Minibinder substitutions against a META domain-containing protein from Aquimarina

A loop methionine, with its flexible, nonpolar side chain, is the landmark of this site on the target, a META domain-containing protein from Aquimarina. Nearby strands offer serine and threonine hydroxyls.

Target: MKYSFSITFLALLLLINCNSTSSAKQDKTLTPNQSEPDGTYLVTKLYGEDVSEHKLTIVFDSEKKTISGFSGCNTYSCGYTIEKENISFGLPMYSKMYCAKTDQLEKDFFKALSETQLKNTNKSLLKLSNNTTEAIVAKKEQ

Starting binder: GKEYFEIKAEDKNGKVKYYRVNDDDDVEKIDKVPKKYLYMEYDPDESIKELKETIAKQAKTLKKQ

Backbone model:
């Protein structure tokens, strides 16, 4: 025989399972938007001083997990690791030129990157900090 | 192409290694001191494999600029 049964039923169970998948999203939305940064940022503050005139940049490549840009005299790159708001930059690679006017600025910029433990991002701003100092504020370039 | 980067890598103790990165991300150790180079520090406790992978990734990122 052949009852088959039917079918009848599965539809209800699927609706319940859809609710289960919905719950997975809750953990992702409990924190503010901490999406991984991507693209180009112009540094506006370094250790609280306005440095916008120097055109320091941080270009994130979220696929390679690298940043790159202009560090005041040189071009540079470094790798990073990231988990939510926690970020850590590796040692930089850079073109090793000397510019007397911006030598200290460049040292301070690399020091700020090396001390970074936390990022806070939204659509227009990037802040890089540790527990005591927000050393870098940058605006996303449009 | 023939474009490539030469790298001076120096550890905290002053030990220096030189590398060349070709277009295909191939990283080879070189003995000749380059006249012009990218500079990096490296952790002497990292393996040579890890160092070469880091060099390839970061030099390629700099080429995109």
């Amino acid at each position: 025989m052949k009852y088959s049964f039917s079918i009848t039923f599965l539809a209800l169970l699927l609706l319940i399972n859809c609710n289960s998948t919905s719950s997975a999203k809750q953990d992702k939305t409990l924190t503010p938007n901490q999406s991984e940064p991507d693209g180009t940022y112009l540094v506006t503050k370094l250790y609280g001083e306005d440095v916008s005139e120097h055109k320091l940049t941080i270009v994130f490549d979220s696929e390679k997990k690298t940043i790159s840009g202009f560090s005041g005299c040189n071009t540079y790159s470094c790798g990073y690791t990231i988990e939510k708001e926690n970020i850590s930059f590796g040692l930089p690679m850079y073109s090793k030129m000397y510019c007397a006017k911006t030598d200290q600025l460049e040292k301070d910029f690399f020091k700020a990157l090396s001390e970074t433990q936390l990022k806070n991002t939204n659509k227009s701003l990037l802040k890089l900090s540790n527990n005591t100092t927000e050393a870098i504020v940058a605006k996303k370039e449009q | 192409g023939k474009e490539y980067f030469e790298i001076k890598a120096e550890d905290k103790n002053g030990k220096v290694k030189y590398y060349r990165v070709n277009d295909d991300d191939d990283v080879e150790k070189i003995d000749k001191v380059p006249k012009k180079y990218l500079y990096m520090e490296y952790d002497p406790d990292e393996s040579i494999k890890e160092l070469k992978e880091t060099i390839a990734k970061q030099a390629k990122t700099l080429k995109k600029q």

All structures and changes in binding here are computed predictions, with no measurement to confirm them.

At the start, binder residues I7, L38, M40, I55, Q58 and L62 surround target M93. The binder's fourth strand pairs with the backbone of target Y94, and its helix crosses target T66 and S77. Each round modifies the baseline, the best design so far.

Round 1. By the model's reckoning, the I55N/K57L variant is a far weaker binder than the baseline. These helix positions originally rest against target M93 and T66, respectively, and the variant finds no reliable placement. A polar amide may suit the methionine poorly, but neither substitution is tested alone.

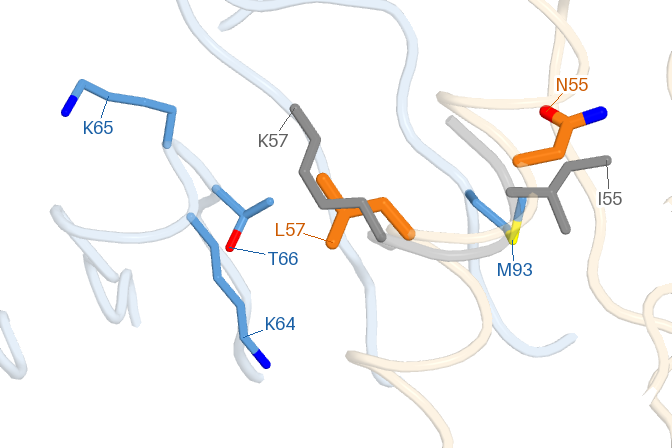
I55N and K57L near target K64, T66 and M93, with old side chains gray, new ones orange and target residues blue. These views use one predicted model apiece and draw its polar contacts as dashes; the description keeps to bonds found in a majority of the models.

Round 2. Relative to the baseline, K57R with T61S gives a roughly equivalent predicted binder. On the helix, R57 adds a hydrogen bond to the backbone of target K64. S61 keeps its hydrogen bond to target T66 but, a methyl group smaller, stops packing there and against target S77. Gain and loss may cancel, and the baseline stays.

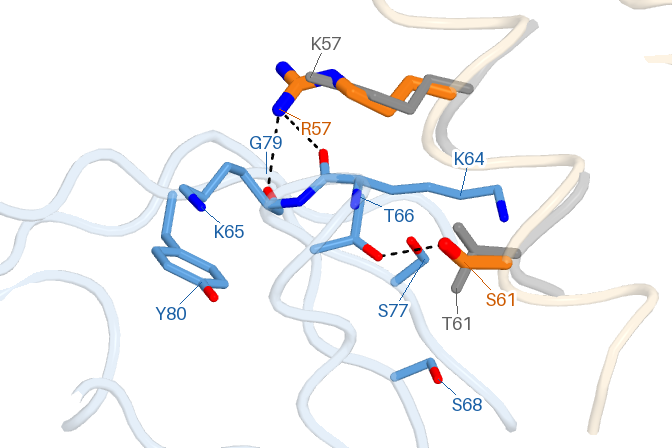
K57R and T61S near target K64, T66 and S77.

Round 3. In a word, the prediction for Q58N with T61A is better. The shorter helix residue N58 trades a hydrogen bond to the backbone of target S77 for bonds to that serine's side chain and the backbone of target C78. A61 still touches target T66 without hydrogen bonding. The amide may fit this strand more neatly, though credit belongs to the pair, and both carry forward.

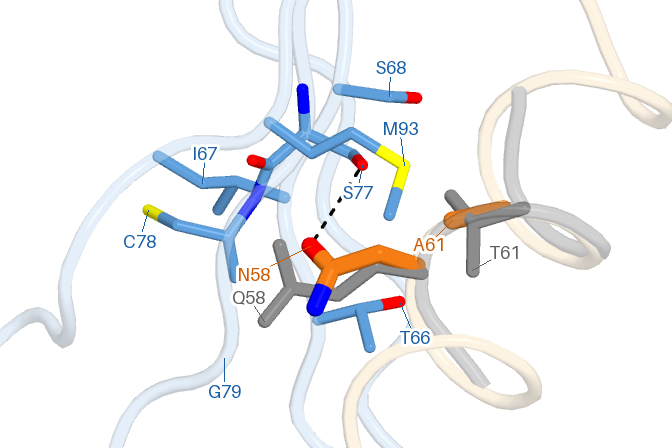
Q58N and T61A near target T66, S77, C78 and M93.

Round 4. With I7V and L62F in place, the modelled binder appears to match the baseline. In the first strand, V7 still reaches target M93. On the helix, F62 keeps target T75 and Y76 but exchanges S77 and M93 for Y94, perhaps an even trade. Neither is kept.

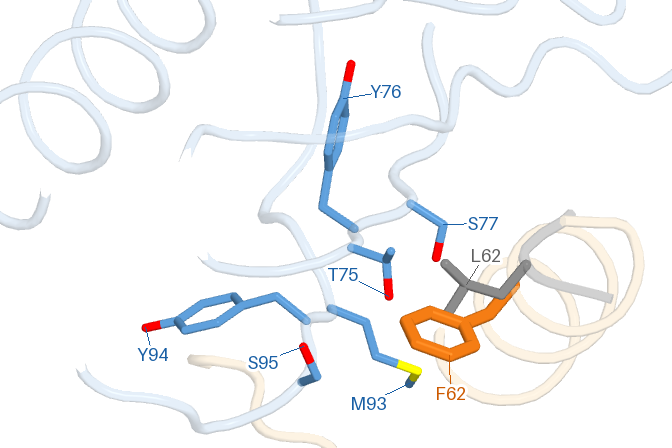
L62F near target T75, Y76, M93 and Y94.

Round 5. The model rates the Y39S/L62Y variant a much weaker binder than the baseline. Strand residue 39 loses its backbone bond and packing with target Y94, Y62 finds no lasting contact, and the binder shifts position. Disturbing strand and helix together plausibly removes too much support.

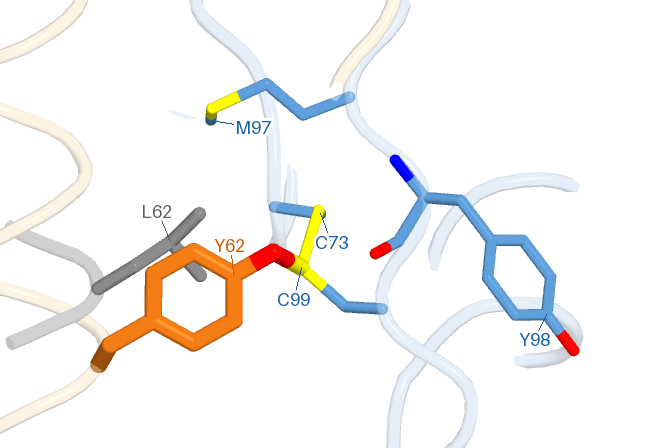
L62Y, with the old binder overlaid on the new pose, near target C73, M97, Y98 and C99.

Round 6. Relative to the baseline, Y37W with L62N makes a far poorer predicted binder. Loop residue Y37 lies against target K96 beforehand, while L62 covers target T75, Y76, S77 and M93. Afterwards no convincing complex forms. A bulkier ring or the loss of leucine's nonpolar surface could be responsible.

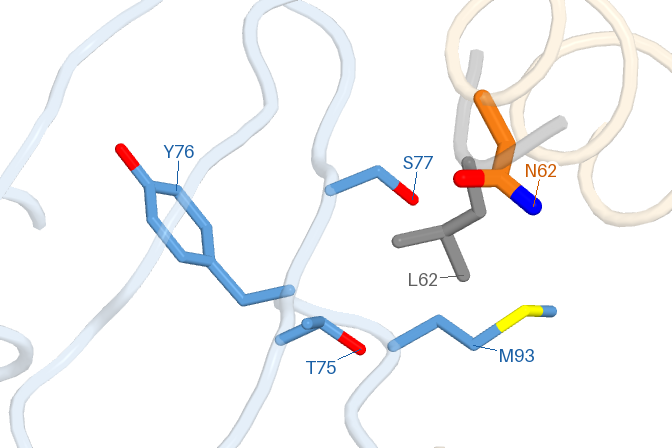
L62N, overlaid on the earlier pose, near target T75, Y76, S77 and M93.

Round 7. The one-word forecast for A9V with L38F is better. In the fourth strand, F38 meets target M93, Y94 and S95 as leucine does, possibly covering them more fully. First-strand position 9 has no persistent target contact either way, so any contribution is probably indirect. Both join the baseline.

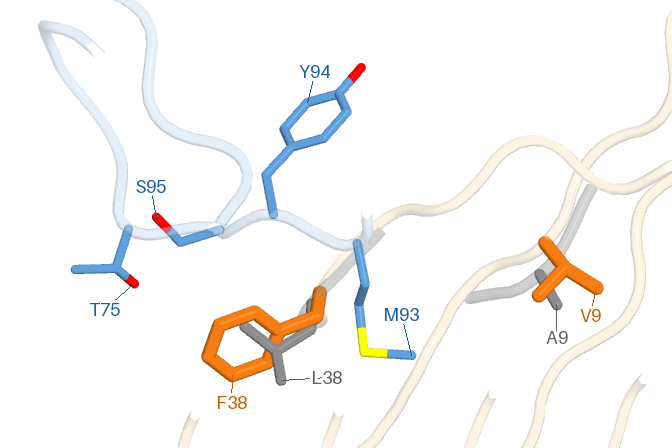
A9V and L38F, shown with target M93, Y94 and S95.

Round 8. With Y42K and N58S in place, the binder is predicted to fall far below the baseline. Loop position 42 loses only a glancing contact with target L91. S58 loses the hydrogen bonds to target S77 and C78, and the binder moves. Serine may be too short to bridge them.

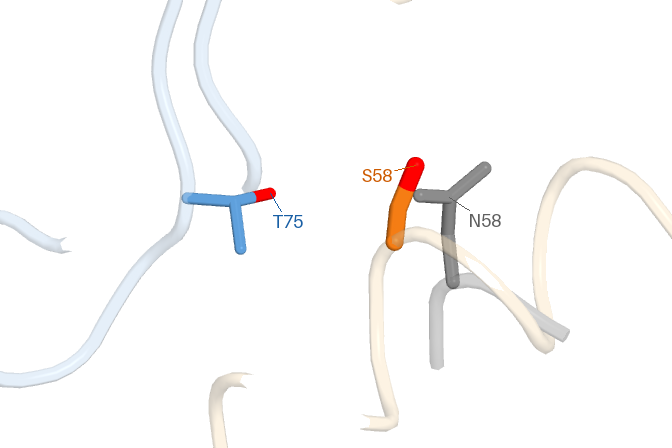
N58S, with the old binder overlaid on the new pose, near target T75.

Round 9. By the model's reckoning, the E41D/N58V variant binds far more weakly than the baseline. Strand position 41 grazes target L91 and P92 either way. V58 retains packing and its backbone bond to target S77, but its side chain cannot hydrogen bond. New contacts from binder F5 and A59 to target M93 apparently do not compensate.

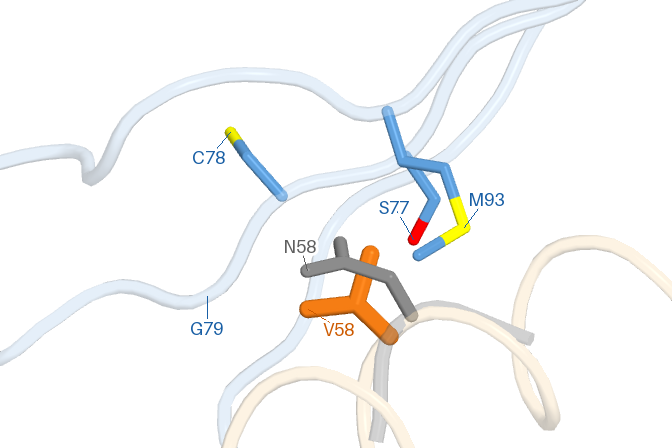
N58V near target S77, C78, G79 and M93.

Round 10. Against the baseline, Y39F with K57F yields a much poorer computed binder. F39 preserves the contacts with target Y94 and K96, and F57 still leans on target T66. The binder loses a hydroxyl and a positive charge, but the contacts do not explain the drop.

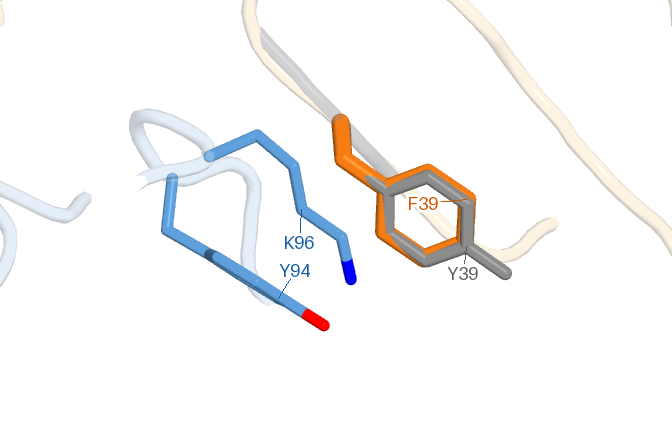
Y39F near target Y94 and K96.

Round 11. Summed up briefly, D43E with K57Y is predicted to be far worse. Loop position 43 loses a faint contact with target L91, while Y57 gains hydrogen bonds to the backbones of target K64 and K65. These contacts leave the decline unexplained.

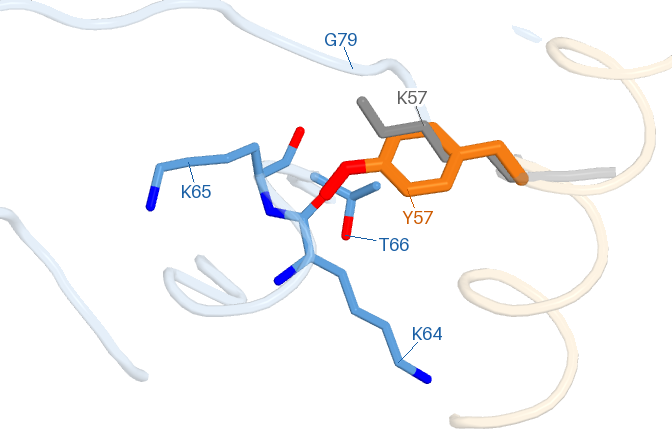
K57Y near target K64, K65 and T66.

Round 12. With Y39L and D43A in place, the modelled binder appears to underperform the baseline badly. L39 maintains the contacts with target Y94 and K96, A43 still skims target L91, and binder E41 gains a hydrogen bond to target Y94. No lost contact accounts for the result, and strand pairing alone seems insufficient.

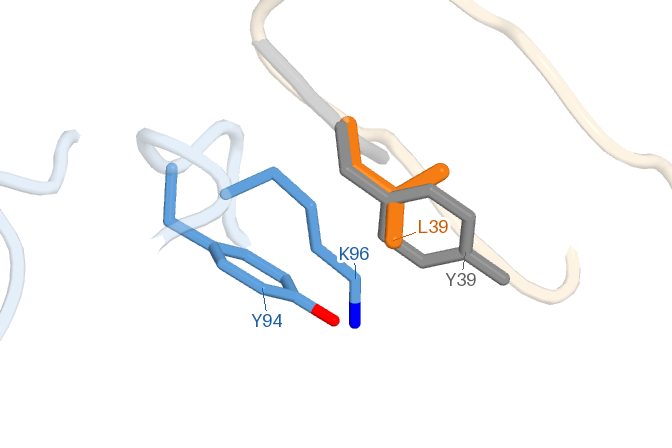
Y39L near target Y94 and K96.

Round 13. The model judges the I55V/L62F variant a far weaker binder than the baseline. The smaller V55 scarcely reaches target M93, while F62 keeps leucine's partners. Binder N58 loses its bonds to the side chain of target S77 and backbone of C78, and binder K64 loses a salt bridge to target D61. Since L62F is tolerated in round 4, suspicion leans toward I55V, though the backgrounds differ.

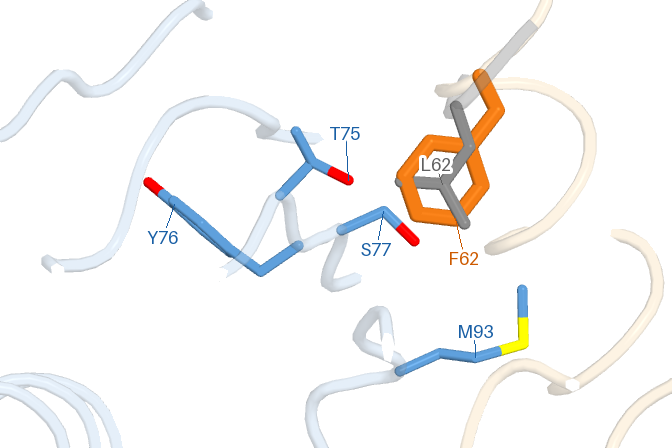
L62F near target T75, Y76, S77 and M93.

Round 14. Relative to the baseline, F38L with L62M leaves predicted binding about equal. L38 touches the same residues as F38, and M62 extends to target Y94. Methionine may offset the lost ring, or the ring may matter little. The baseline is unchanged.

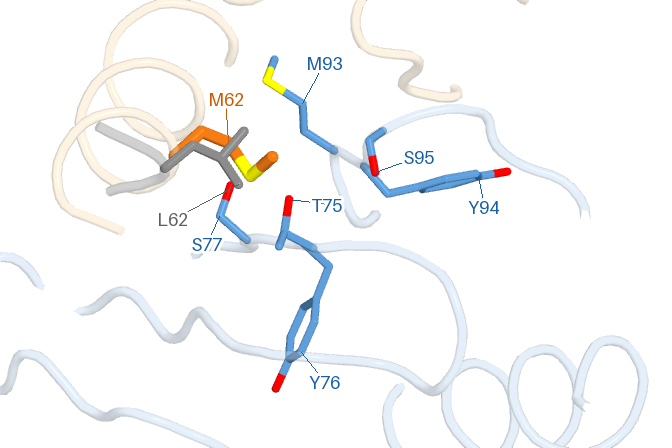
L62M near target T75, Y76, M93 and Y94.

Round 15. In a word, the computed verdict on F5I with D43P is better. First-strand I5 now brushes target M93, and P43 remains marginal to target L91. Binder L62 loses contact with target M93, and binder Q65 its hydrogen bond to target S68. The contacts do not explain the gain, which might come from a stiffer loop or better internal packing. Both substitutions carry forward.

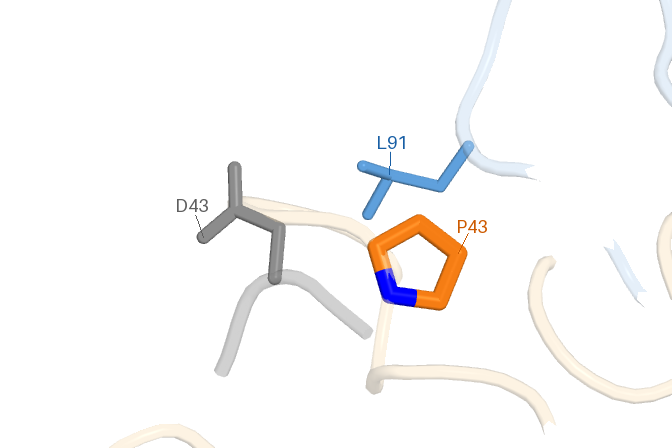
D43P near target L91.

Round 16. With F38Y and P43S in place, the binder is expected to underperform the baseline. Y38 keeps the ring's contacts with target Y94 and S95, while S43 drifts from target L91. The added ring hydroxyl gains no hydrogen bond to the target, and serine may loosen the loop. Either could contribute.

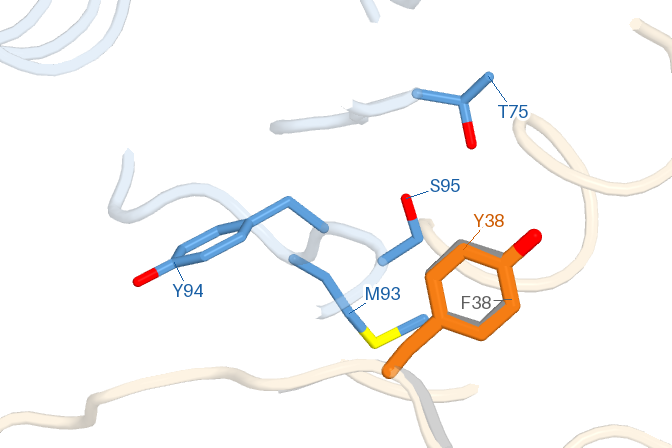
F38Y near target T75, M93, Y94 and S95.

Round 17. By the model's reckoning, the Y39R/I55Y variant is a far weaker binder than the baseline. It has no dependable bound arrangement. Judging from the old contacts, arginine would bring a like charge toward target K96, and tyrosine might crowd the space beside target M93.

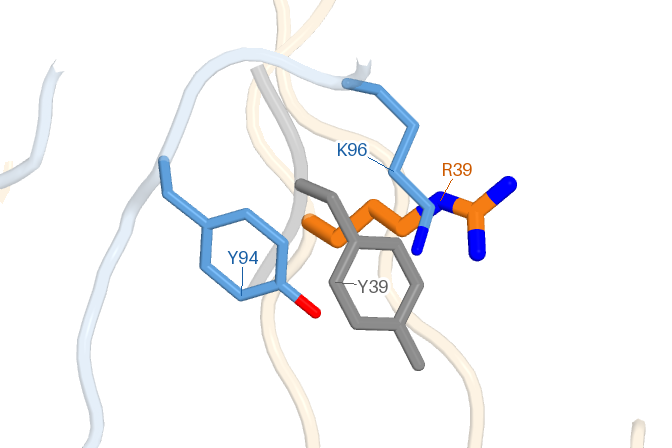
Y39R, overlaid on the earlier pose, near target Y94 and K96.

Round 18. Relative to the baseline, M40H with P43K makes a much poorer predicted binder. Strand residue H40 keeps target M93, adding packing against target L91 and a hydrogen bond to the backbone of P92. K43 stays peripheral. The cost may lie in placing a polar ring beside methionine or in losing the proline.

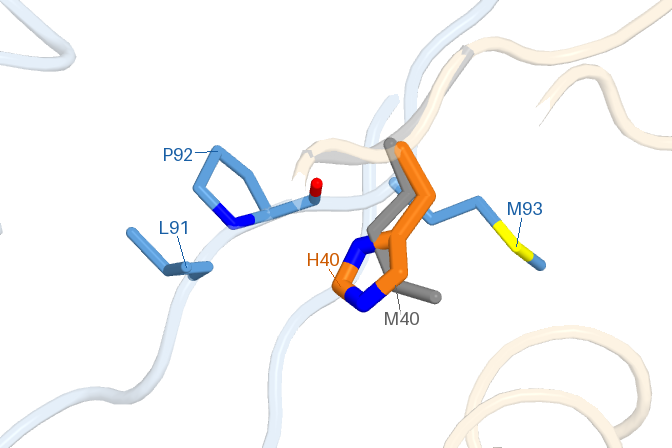
M40H near target L91, P92 and M93.

The best design overall comes from round 15. It carries F5I, A9V, L38F, D43P, Q58N and T61A, has a confidently modelled interface, and is predicted to bind far better than the start.

Final binder: GKEYIEIKVEDKNGKVKYYRVNDDDDVEKIDKVPKKYFYMEYPPDESIKELKETIAKNAKALKKQ

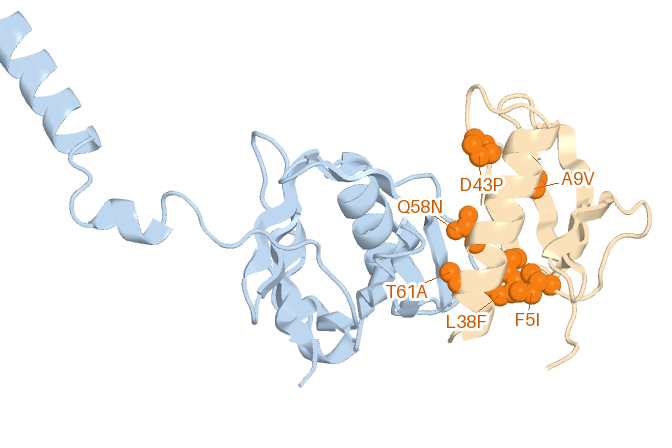
The final complex, with the target pale blue, the binder pale orange and side chains that differ from the start as orange spheres.

The predictions favor a binder that surrounds target M93 with mostly nonpolar side chains and hydrogen bonds to the segments beside it. Because substitutions come in pairs, preferences at single positions remain inferences. Binder I7 and M40 cover the methionine, with I55 close by, and F38 lies against target Y94 and S95. Binder Y39 pairs with the backbone of target Y94 and, with binder Y37, packs against target K96.

On the helix, the predictions favor a short amide at 58 to bridge target S77 and C78, a small residue at 61 over target T66, and a nonpolar one at 62 over target T75 to S77. Position 57 is best left long and positively charged, and binder K64 supplies a salt bridge to target D61. At the margins, the favored design has I5, V9 and P43.

The predictions argue against replacing binder Y39 or I55, and against serine or valine at 58, leucine or aromatics at 57, and polar groups at 38, 40 or 62. An extra hydrogen bond alone is no reason to accept a substitution, since several variants gain one and are still predicted to bind far more weakly.